Tuning a minibinder against a SiaC family protein

The target is a SiaC family regulatory phosphoprotein domain-containing protein from Pseudomonadota, and the sequence used here may be one domain of it. The binder is an 88-residue minibinder. All structures and binding changes described here are a computational model's predictions, not experimental observations.

Target sequence: MTDIYIPATSDTPEINFKFSSNTLSMSGEAYPENGVEFFRPILRQLQSHLTSLNGDAIEFNFQLTYFNSVSTKIFFSMFELLNEYAKAHPNCVLLNWHHDEDDDTILELGQDIQEDFTWIDFNAVVLA

Starting design: HVTEKDADNIVKRLKFLTRILSEQLREAAKDPDEPIDPQEHRFFLKQLKRAIPKIKAMIKEADDPEALARMREILAHSRAFLAKLEAQ

A model of the two together, with the target as the first chain:
């Protein structure tokens, strides 16, 4: 599976999915005008990559500071795929949830995600 | 007991939750082939429902008039929005 790198724009995040090392990251802000078109190929490749694995460990770095509902729809699809992989392969998915020290809204969202996607190992990280 | 930062955080959280839920409804209305994901909708709706009693408790403990005004305003908006959602 070929690694994906998409640089950030004013309304789309940086995507750095290093499938070769199972280290995945999204950073910045996500409110693309055509979010389904931007995210669908990325989601499809993530699904294909997970199907090819057999218990290899995955690290996902979530570093978004602002996003819209179309983006959250995609994020939930990604977390569902990761959670199903983690259910089949316990302790193989680490989600690093990055948040600003002074803004608890993103942190609390991450804690809510942790409650609903229980097979994923969750780690809250303060953005430097 | 309730700091300016605590009030800012809960106000921001309620604004975020109502924004996401409003956007879900708007996007679903625009495209009948892309309905609201029920699991995602329930997730955010649950968080909104949990936040309302929390801010009510914070209002009872707050002393600062500006913090109280902001919290009361967003509480009123959030309760009206929730009532609209549940009437459907």
């Amino acid at each position: 599976m070929t690694d994906i790198y998409i640089p950030a724009t004013s309304d789309t995040p940086e995507i750095n999915f290093k499938f070769s090392s199972n280290t995945l990251s999204m950073s910045g802000e996500a409110y693309p005008e055509n979010g389904v078109e931007f995210f669908r190929p990325i989601l499809r490749q993530l699904q294909s990559h997970l199907t090819s694995l057999n218990g290899d460990a995955i690290e996902f770095n979530f570093q978004l500071t602002y996003f819209n509902s179309v983006s959250t729809k995609i994020f939930f699809s990604m977390f569902e795929l990761l959670n199903e992989y983690a259910k089949a392969h316990p302790n193989c998915v680490l989600l690093n949830w990055h948040h600003d020290e002074d803004d608890d809204t993103i942190l609390e969202l991450g804690q809510d995600i942790q409650e609903d996607f229980t097979w994923i190992d969750f780690n809250a990280v303060v953005l430097a | 007991h309730v700091t300016e930062k605590d009030a800012d955080n809960i106000v921001k959280r309620l604004k975020f939750l109502t924004r996401i839920l409003s956007e879900q409804l708007r996007e679903a209305a625009k495209d009948p082939d892309e309905p609201i994901d029920p699991q995602e909708h329930r997730f955010f709706l649950k968080q909104l429902k949990r936040a309302i009693p929390k801010i009510k408790a914070m209002i009872k403990e707050a002393d600062d008039p500006e913090a109280l005004a902001r919290m009361r305003e967003i509480l009123a908006h959030s309760r009206a929005f929730l009532a609209k959602l549940e009437a459907q």

The starting design lays two helices against the target. Along the binder's first helix, Lys5 and Arg13 pair with acidic side chains, Phe16 rests on the target's Phe67, Thr105 and Leu109, and Arg19, Ile20 and Glu23 follow the target's stretch from Tyr66 to Ser69. On the binder's second helix, Glu40, Phe43 and Phe44 gather around the target's Phe76, while Lys46, Gln47, Arg50 and Lys54 face an acidic helix bearing Glu108, Asp112, Glu115 and Asp116. Each variant is made from the best design so far, called the parent, and compared with it. Changes are always in the binder.

Variant 1. K46E, in the second helix, weakens predicted binding. The parent's Lys46 forms a salt bridge with the target's Asp116, whereas the glutamate variant has no reliably modelled placement on the target. Reversing the charge probably turns an attraction into a repulsion. The starting design remains the parent.

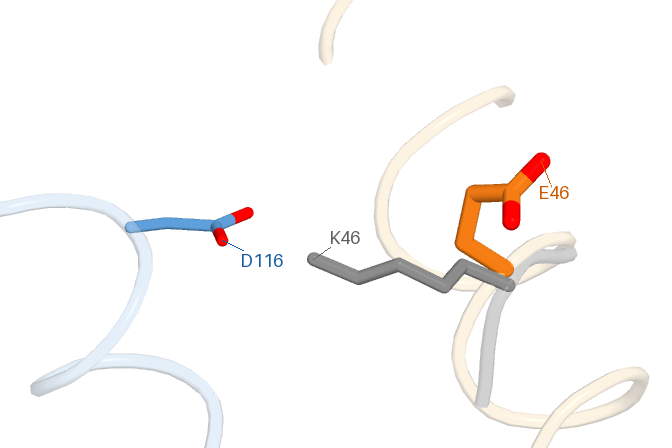
The K46E change beside the target's Asp116, with the old side chain in gray, the new one in orange and target residues in blue. Only one of the repeated predictions is pictured each time, with dashes for its possible hydrogen bonds; the text goes by what most predictions agree on, which may be fewer bonds.

Variant 2. F16H and E34P together give weaker predicted binding. Phe16, in the first helix, lies against the target's Phe67, Thr105 and Leu109, and Glu34, in the loop between the helices, pairs with the target's Arg40 and Lys73. Histidine is smaller and more polar than phenylalanine, and proline has no charge and restricts the backbone. The variant's position is uncertain, and either change could be responsible. Neither is kept.

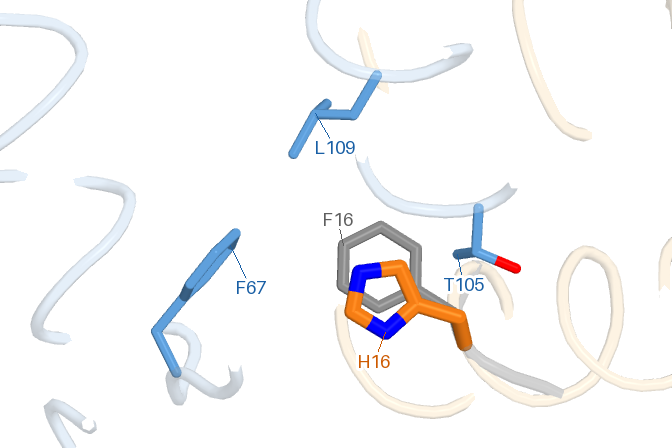
F16H near the target's Phe67, Thr105 and Leu109, with the variant superimposed on the parent's pose.

Variant 3. With Q47M, in the second helix, predicted binding is much stronger. Gln47 leans on the target's Asp112, while Met47 lies against Glu108 and Leu109. A flexible, nonpolar side chain plausibly suits the leucine and the carbon stem of the glutamate better than an amide does. Neighbors adjust too: the binder's Arg13 trades the target's Asp112 for Asp104, Arg50 gains a salt bridge with Glu108, and Phe16 loses touch with Leu109. The gain may therefore reflect a wider resettling of the interface. This variant becomes the parent.

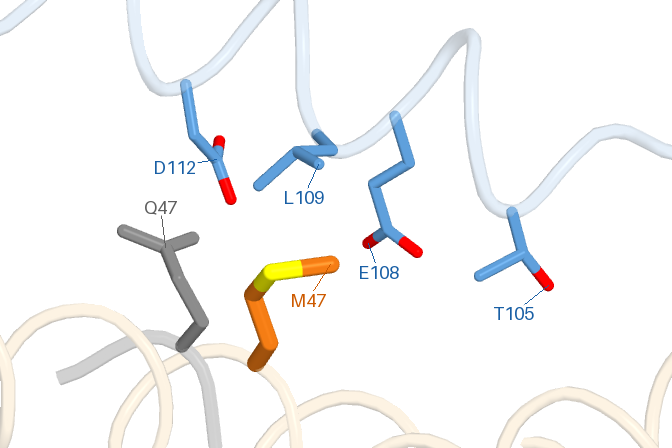
Q47M among the target's Thr105, Glu108, Leu109 and Asp112.

Variant 4. N9Q lengthens a side chain in the first helix, and predicted binding is weaker. In the current parent, Asn9 hydrogen-bonds to the backbone of the target's Asp102. Gln9 instead rests on Asp104, and the binder's Arg13 loses its salt bridge to that same residue. These losses may outweigh a hydrogen bond regained between the binder's Glu40 and the target's Thr72. The change is set aside.

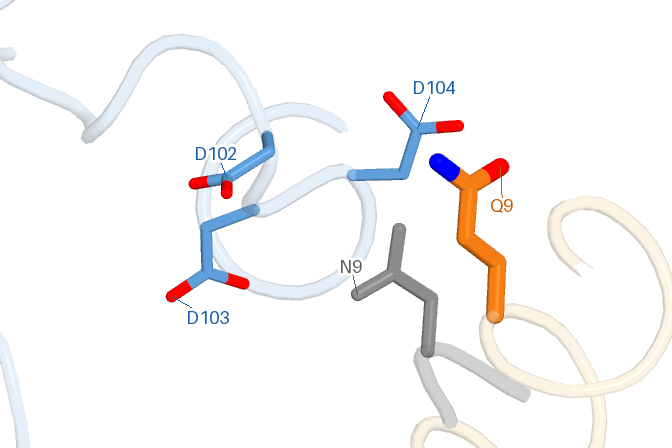
N9Q next to the target's Asp102, Asp103 and Asp104.

Variant 5. Predicted binding falls sharply with R50F, in the second helix. Arg50 bridges the target's Glu108 and Asp112, and with phenylalanine there the model finds no dependable arrangement of the complex. An uncharged ring is likely a poor substitute for a positive group between carboxylates. The parent keeps its arginine.

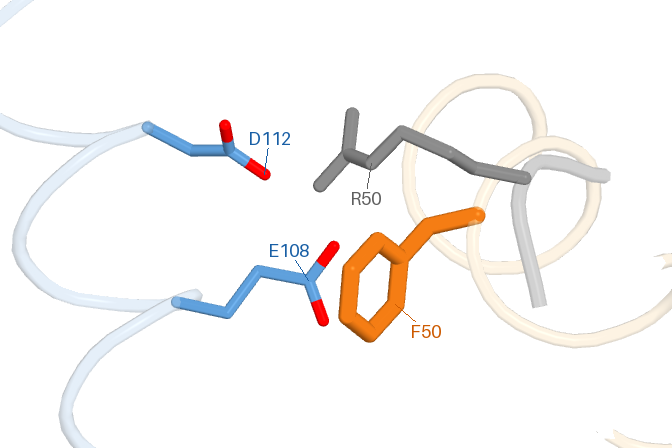
R50F by the target's Glu108 and Asp112, with the variant overlaid on the parent's pose.

Variant 6. R50E, at the same position, makes predicted binding weaker. The salt bridges give way to a negative charge close to the target's Glu108 and Asp112, although the binder's Glu40 gains contacts with Thr72 and Lys73. Repulsion cannot be the whole story, since neutral phenylalanine fares worse still. What both variants lack is arginine's positive charge, and this one is also dropped.

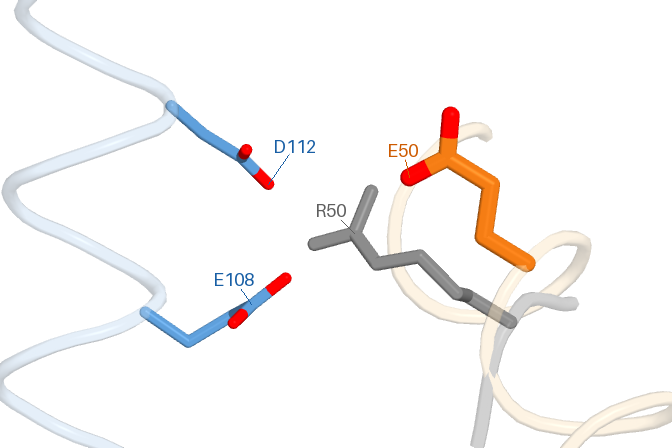
R50E facing the target's Glu108 and Asp112.

Variant 7. R19V, in the first helix, leaves predicted binding much weaker. Arg19 lies along the target's Tyr66 and hydrogen-bonds both to it and to the backbone of Phe67. Val19 makes no consistent contact, presumably because it lacks the reach and the hydrogen-bond donors. The binder's Glu23 also leaves the target's Asn68, and Glu34 loses its salt bridge to Lys73. The parent is unchanged.

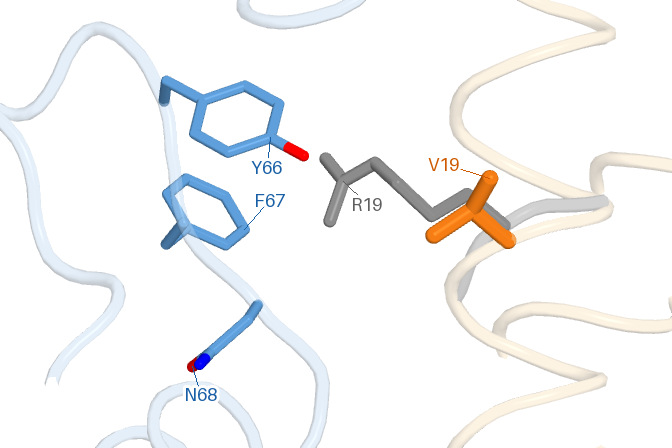
R19V alongside the target's Tyr66, Phe67 and Asn68.

Variant 8. For R50H, predicted binding is much weaker. The arginine's salt bridges with the target's Glu108 and Asp112 are removed, and the variant cannot be placed with confidence. Histidine is shorter and mostly uncharged at neutral pH, so the result supports the idea that this spot favors a long, positive side chain. Arg50 stays.

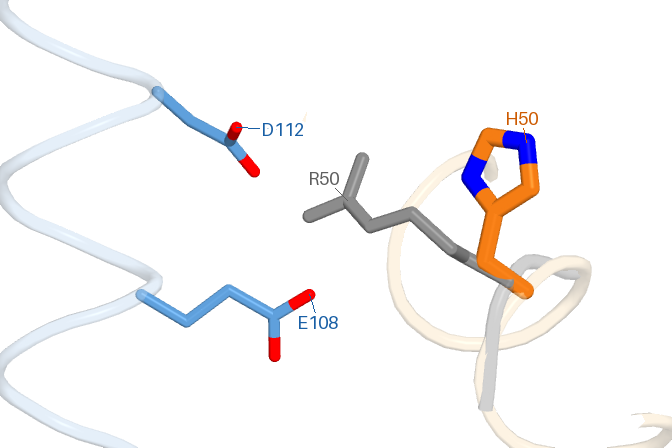
R50H near the target's Glu108 and Asp112, shown with the variant fitted onto the parent's pose.

Variant 9. K5R, early in the first helix, leaves predicted binding essentially unchanged. Lysine and arginine both rest against the target's Asp102 and form a salt bridge with it, so either positive group appears to serve. With no clear gain, Lys5 is retained.

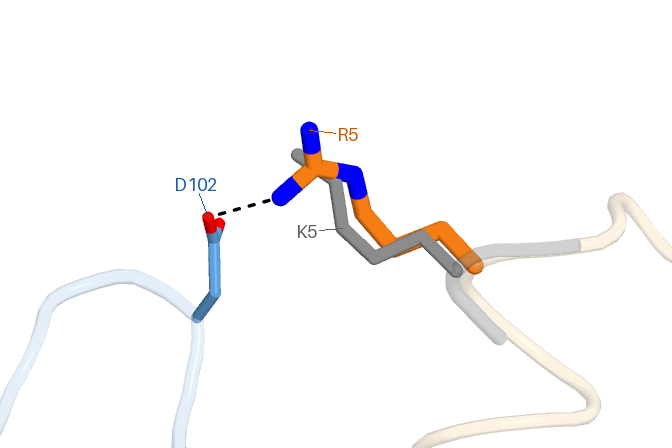
K5R beside the target's Asp102.

Variant 10. N9H greatly weakens predicted binding. Asn9 hydrogen-bonds to the backbone of the target's Asp102, while the histidine variant has no trustworthy pose. A rigid ring may fit this loop less readily than an amide, though there are no new contacts to confirm that. The change is discarded.

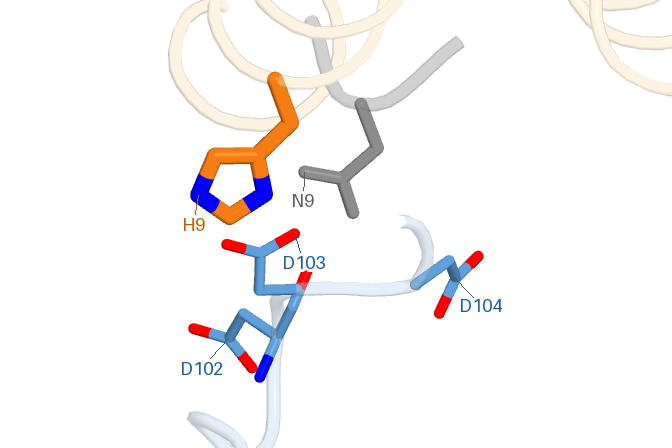
N9H at the target's loop around Asp102, Asp103 and Asp104.

Variant 11. With F44L, in the second helix, predicted binding is far weaker. The parent's Phe44 spans the target's Thr72, Phe76 and Leu109, and the leucine variant's placement is uncertain. Both side chains are hydrophobic, which suggests that the size or flat shape of the ring matters as well. Phe44 stays.

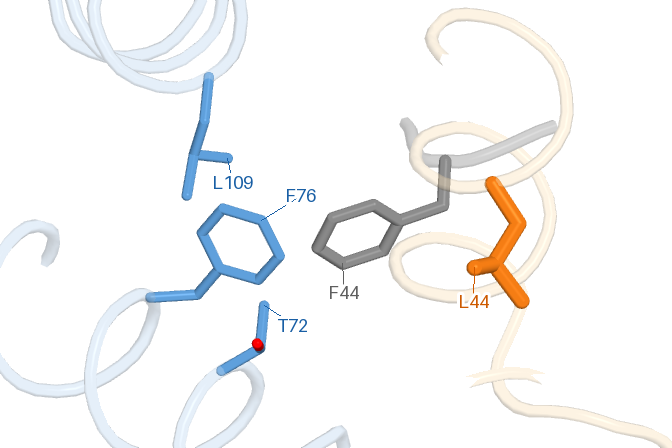
F44L among the target's Thr72, Phe76 and Leu109.

Variant 12. F16Y and R50Y, one in each helix, make predicted binding much weaker. The first adds a hydroxyl to the ring that rests on the target's Phe67 and Thr105, and the second removes the charge that pairs with Glu108 and Asp112. No reliable complex emerges. Earlier results at position 50 make R50Y a plausible cause, but the effect of Tyr16 cannot be separated from it. Both are dropped.

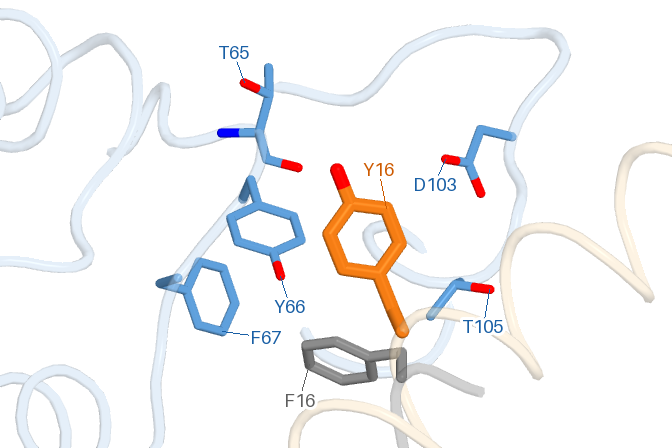
F16Y near the target's Tyr66, Phe67 and Thr105, with the variant laid over the parent's pose.

Variant 13. N9Q and F43I together give stronger predicted binding. This time Gln9 preserves the hydrogen bond to the backbone of the target's Asp102. In the second helix, the smaller Ile43 keeps the phenylalanine's contacts with the target's Phe76, Asp112 and Asp116 but gives up Leu109 and Ile113. Elsewhere, the binder's Arg13 gains a hydrogen bond to the target's Thr105, the backbone of Pro35 gains one to Lys73, and Gln39 reaches Phe117. Less bulk may let the binder settle differently. N9Q alone weakens predicted binding in this same parent, so F43I probably contributes, but it is not tested alone and the gain belongs to the pair. Both changes pass into the new parent.

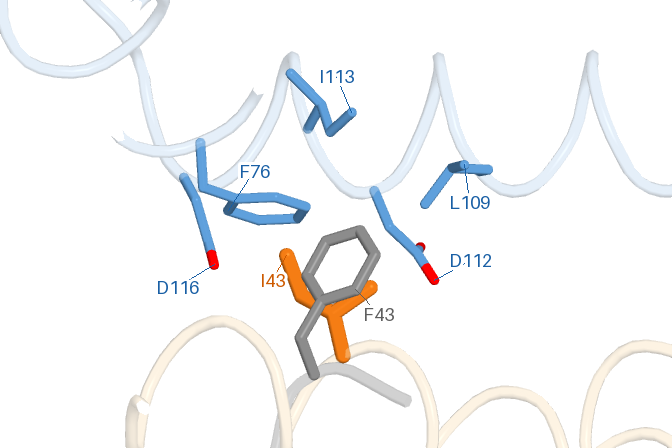
F43I with the target's Phe76, Leu109, Asp112, Ile113 and Asp116.

Variant 14. After R13Q, in the first helix, predicted binding is about the same. Arg13 forms salt bridges with the target's Asp104 and Glu108, and both touches and hydrogen-bonds to Thr105. Gln13 still lies on Thr105 and hydrogen-bonds to Glu108. A neutral polar group with enough reach seems adequate, a reminder that a modelled salt bridge is not always essential. The parent keeps Arg13.

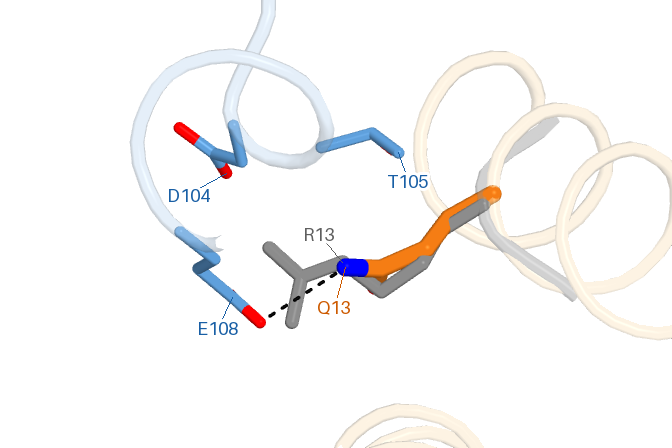
R13Q beside the target's Asp104, Thr105 and Glu108.

Variant 15. R13N results in weaker predicted binding. Asn13 keeps the arginine's contacts with the target's Thr105 but engages neither Asp104 nor Glu108, and the binder's Gln9 loses its hydrogen bond to the Asp102 backbone. Because glutamine is tolerated, shorter reach is a likelier explanation than lost charge alone. The change is not kept.

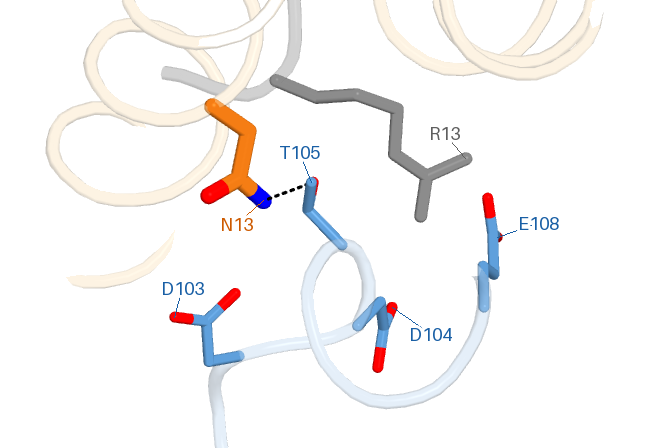
R13N near the target's Asp103, Asp104, Thr105 and Glu108.

Variant 16. I20N and I43K, one in each helix, sharply weaken predicted binding. In the parent, Ile20 rests on the target's Asn68, and Ile43 on Phe76, Asp112 and Asp116. The variant has no convincing pose. Lysine might seem a natural partner for those aspartates, but both changes put polar groups in place of nonpolar packing, and either may be costly. Both isoleucines remain.

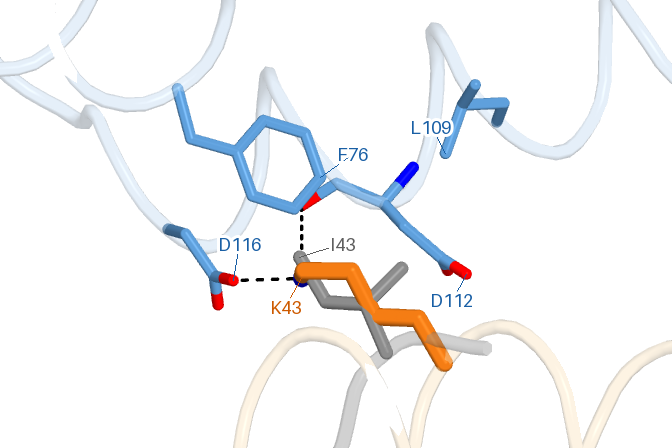
I43K among the target's Phe76, Leu109, Asp112 and Asp116.

Variant 17. With R19E and E40Q, predicted binding is much weaker. Glu19, in the first helix, holds none of the arginine's contacts with the target's Tyr66 and Phe67. Gln40, in the second helix, touches the target's Lys73 and Phe76 but lacks the glutamate's hydrogen bonds to Thr72 and the Lys73 backbone. The resemblance to R19V points toward position 19, although this pair cannot settle the matter. Neither change is carried forward.

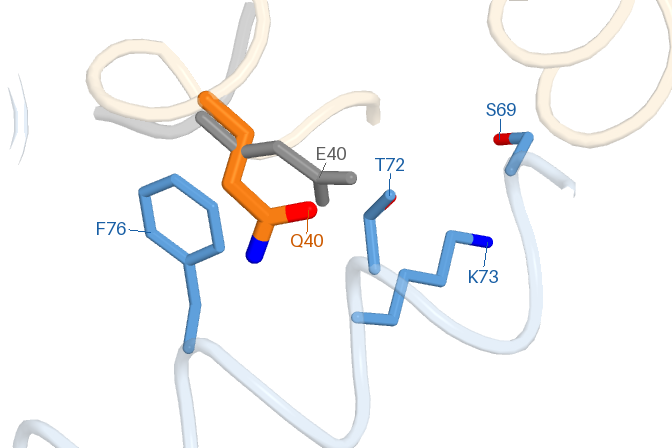
E40Q by the target's Ser69, Thr72, Lys73 and Phe76.

Variant 18. F16K, in the first helix, makes predicted binding far weaker. Phe16 lies against the target's Phe67 and Thr105, and the lysine variant cannot be positioned reliably. Despite the acidic residues nearby, this spot appears to prefer a nonpolar ring to a flexible, charged chain. Phe16 is retained.

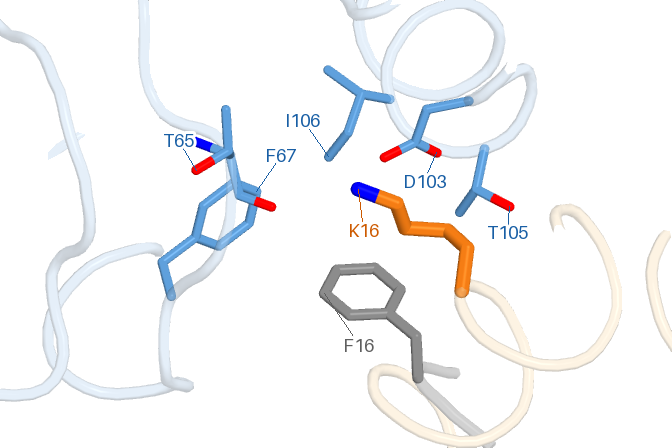
F16K near the target's Phe67, Asp103, Thr105 and Ile106, with the variant superimposed on the parent's pose.

Variant 19. E40V, in the second helix, strengthens predicted binding. Glu40 hydrogen-bonds to the target's Thr72 and the backbone of Lys73, while touching Thr72 and Phe76. Val40 gives up the hydrogen bonds and nestles against Thr72, Lys73 and Phe76. The binder's Gln24 and Asp37 also come to rest on Lys73, and Gln39 on Phe76, though Glu27 leaves Val70. A compact nonpolar group probably fits here without the cost of stripping water from a carboxylate. The change is kept.

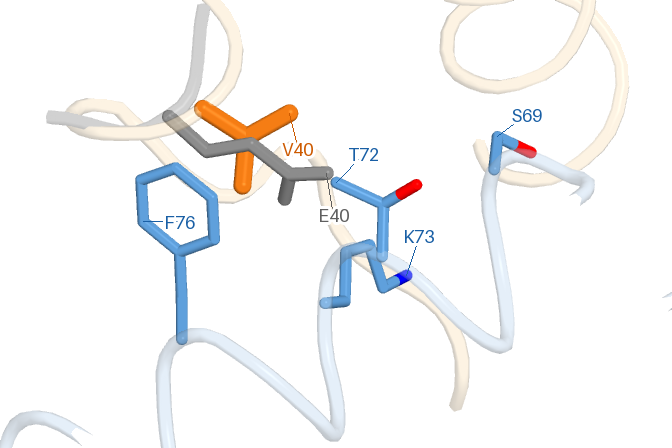
E40V among the target's Ser69, Thr72, Lys73 and Phe76.

The best design overall is variant 19, which carries N9Q, E40V, F43I and Q47M. Its predicted binding is much stronger than the starting design's, and its interface is modelled with confidence.

Final design: HVTEKDADQIVKRLKFLTRILSEQLREAAKDPDEPIDPQVHRIFLKMLKRAIPKIKAMIKEADDPEALARMREILAHSRAFLAKLEAQ

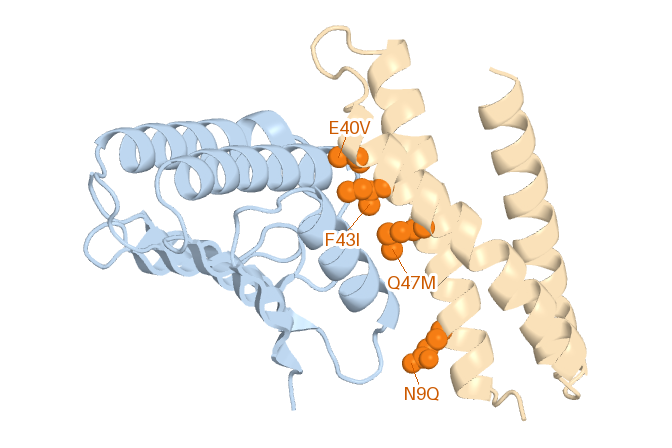
The final complex, with the target in pale blue, the binder in pale orange and side chains that differ from the start as orange spheres.

For this target, the predictions favor a nonpolar center over Thr72, Phe76 and Leu109. On the binder, that means a compact valine at 40, an aromatic ring at 44 and a flexible methionine at 47, with isoleucine at 43 favored in company with Gln9. Phe16 supplies another ring against the target's Phe67 and Thr105.

Around that center, the predictions favor long polar and positive side chains. The binder's Arg19 serves the target's Tyr66 and the Phe67 backbone, Arg50 pairs with Glu108 and Asp112, and Lys46 faces the acidic end of the same target helix. Binder position 5 accepts lysine or arginine, position 13 accepts arginine or glutamine, and position 9 does best with an amide that can reach the target's Asp102 backbone. The changes to avoid, by these predictions, are acids at 46 or 50, rings at 50, histidine at 9, lysine at 16, and smaller side chains such as asparagine at 13, valine at 19 or leucine at 44.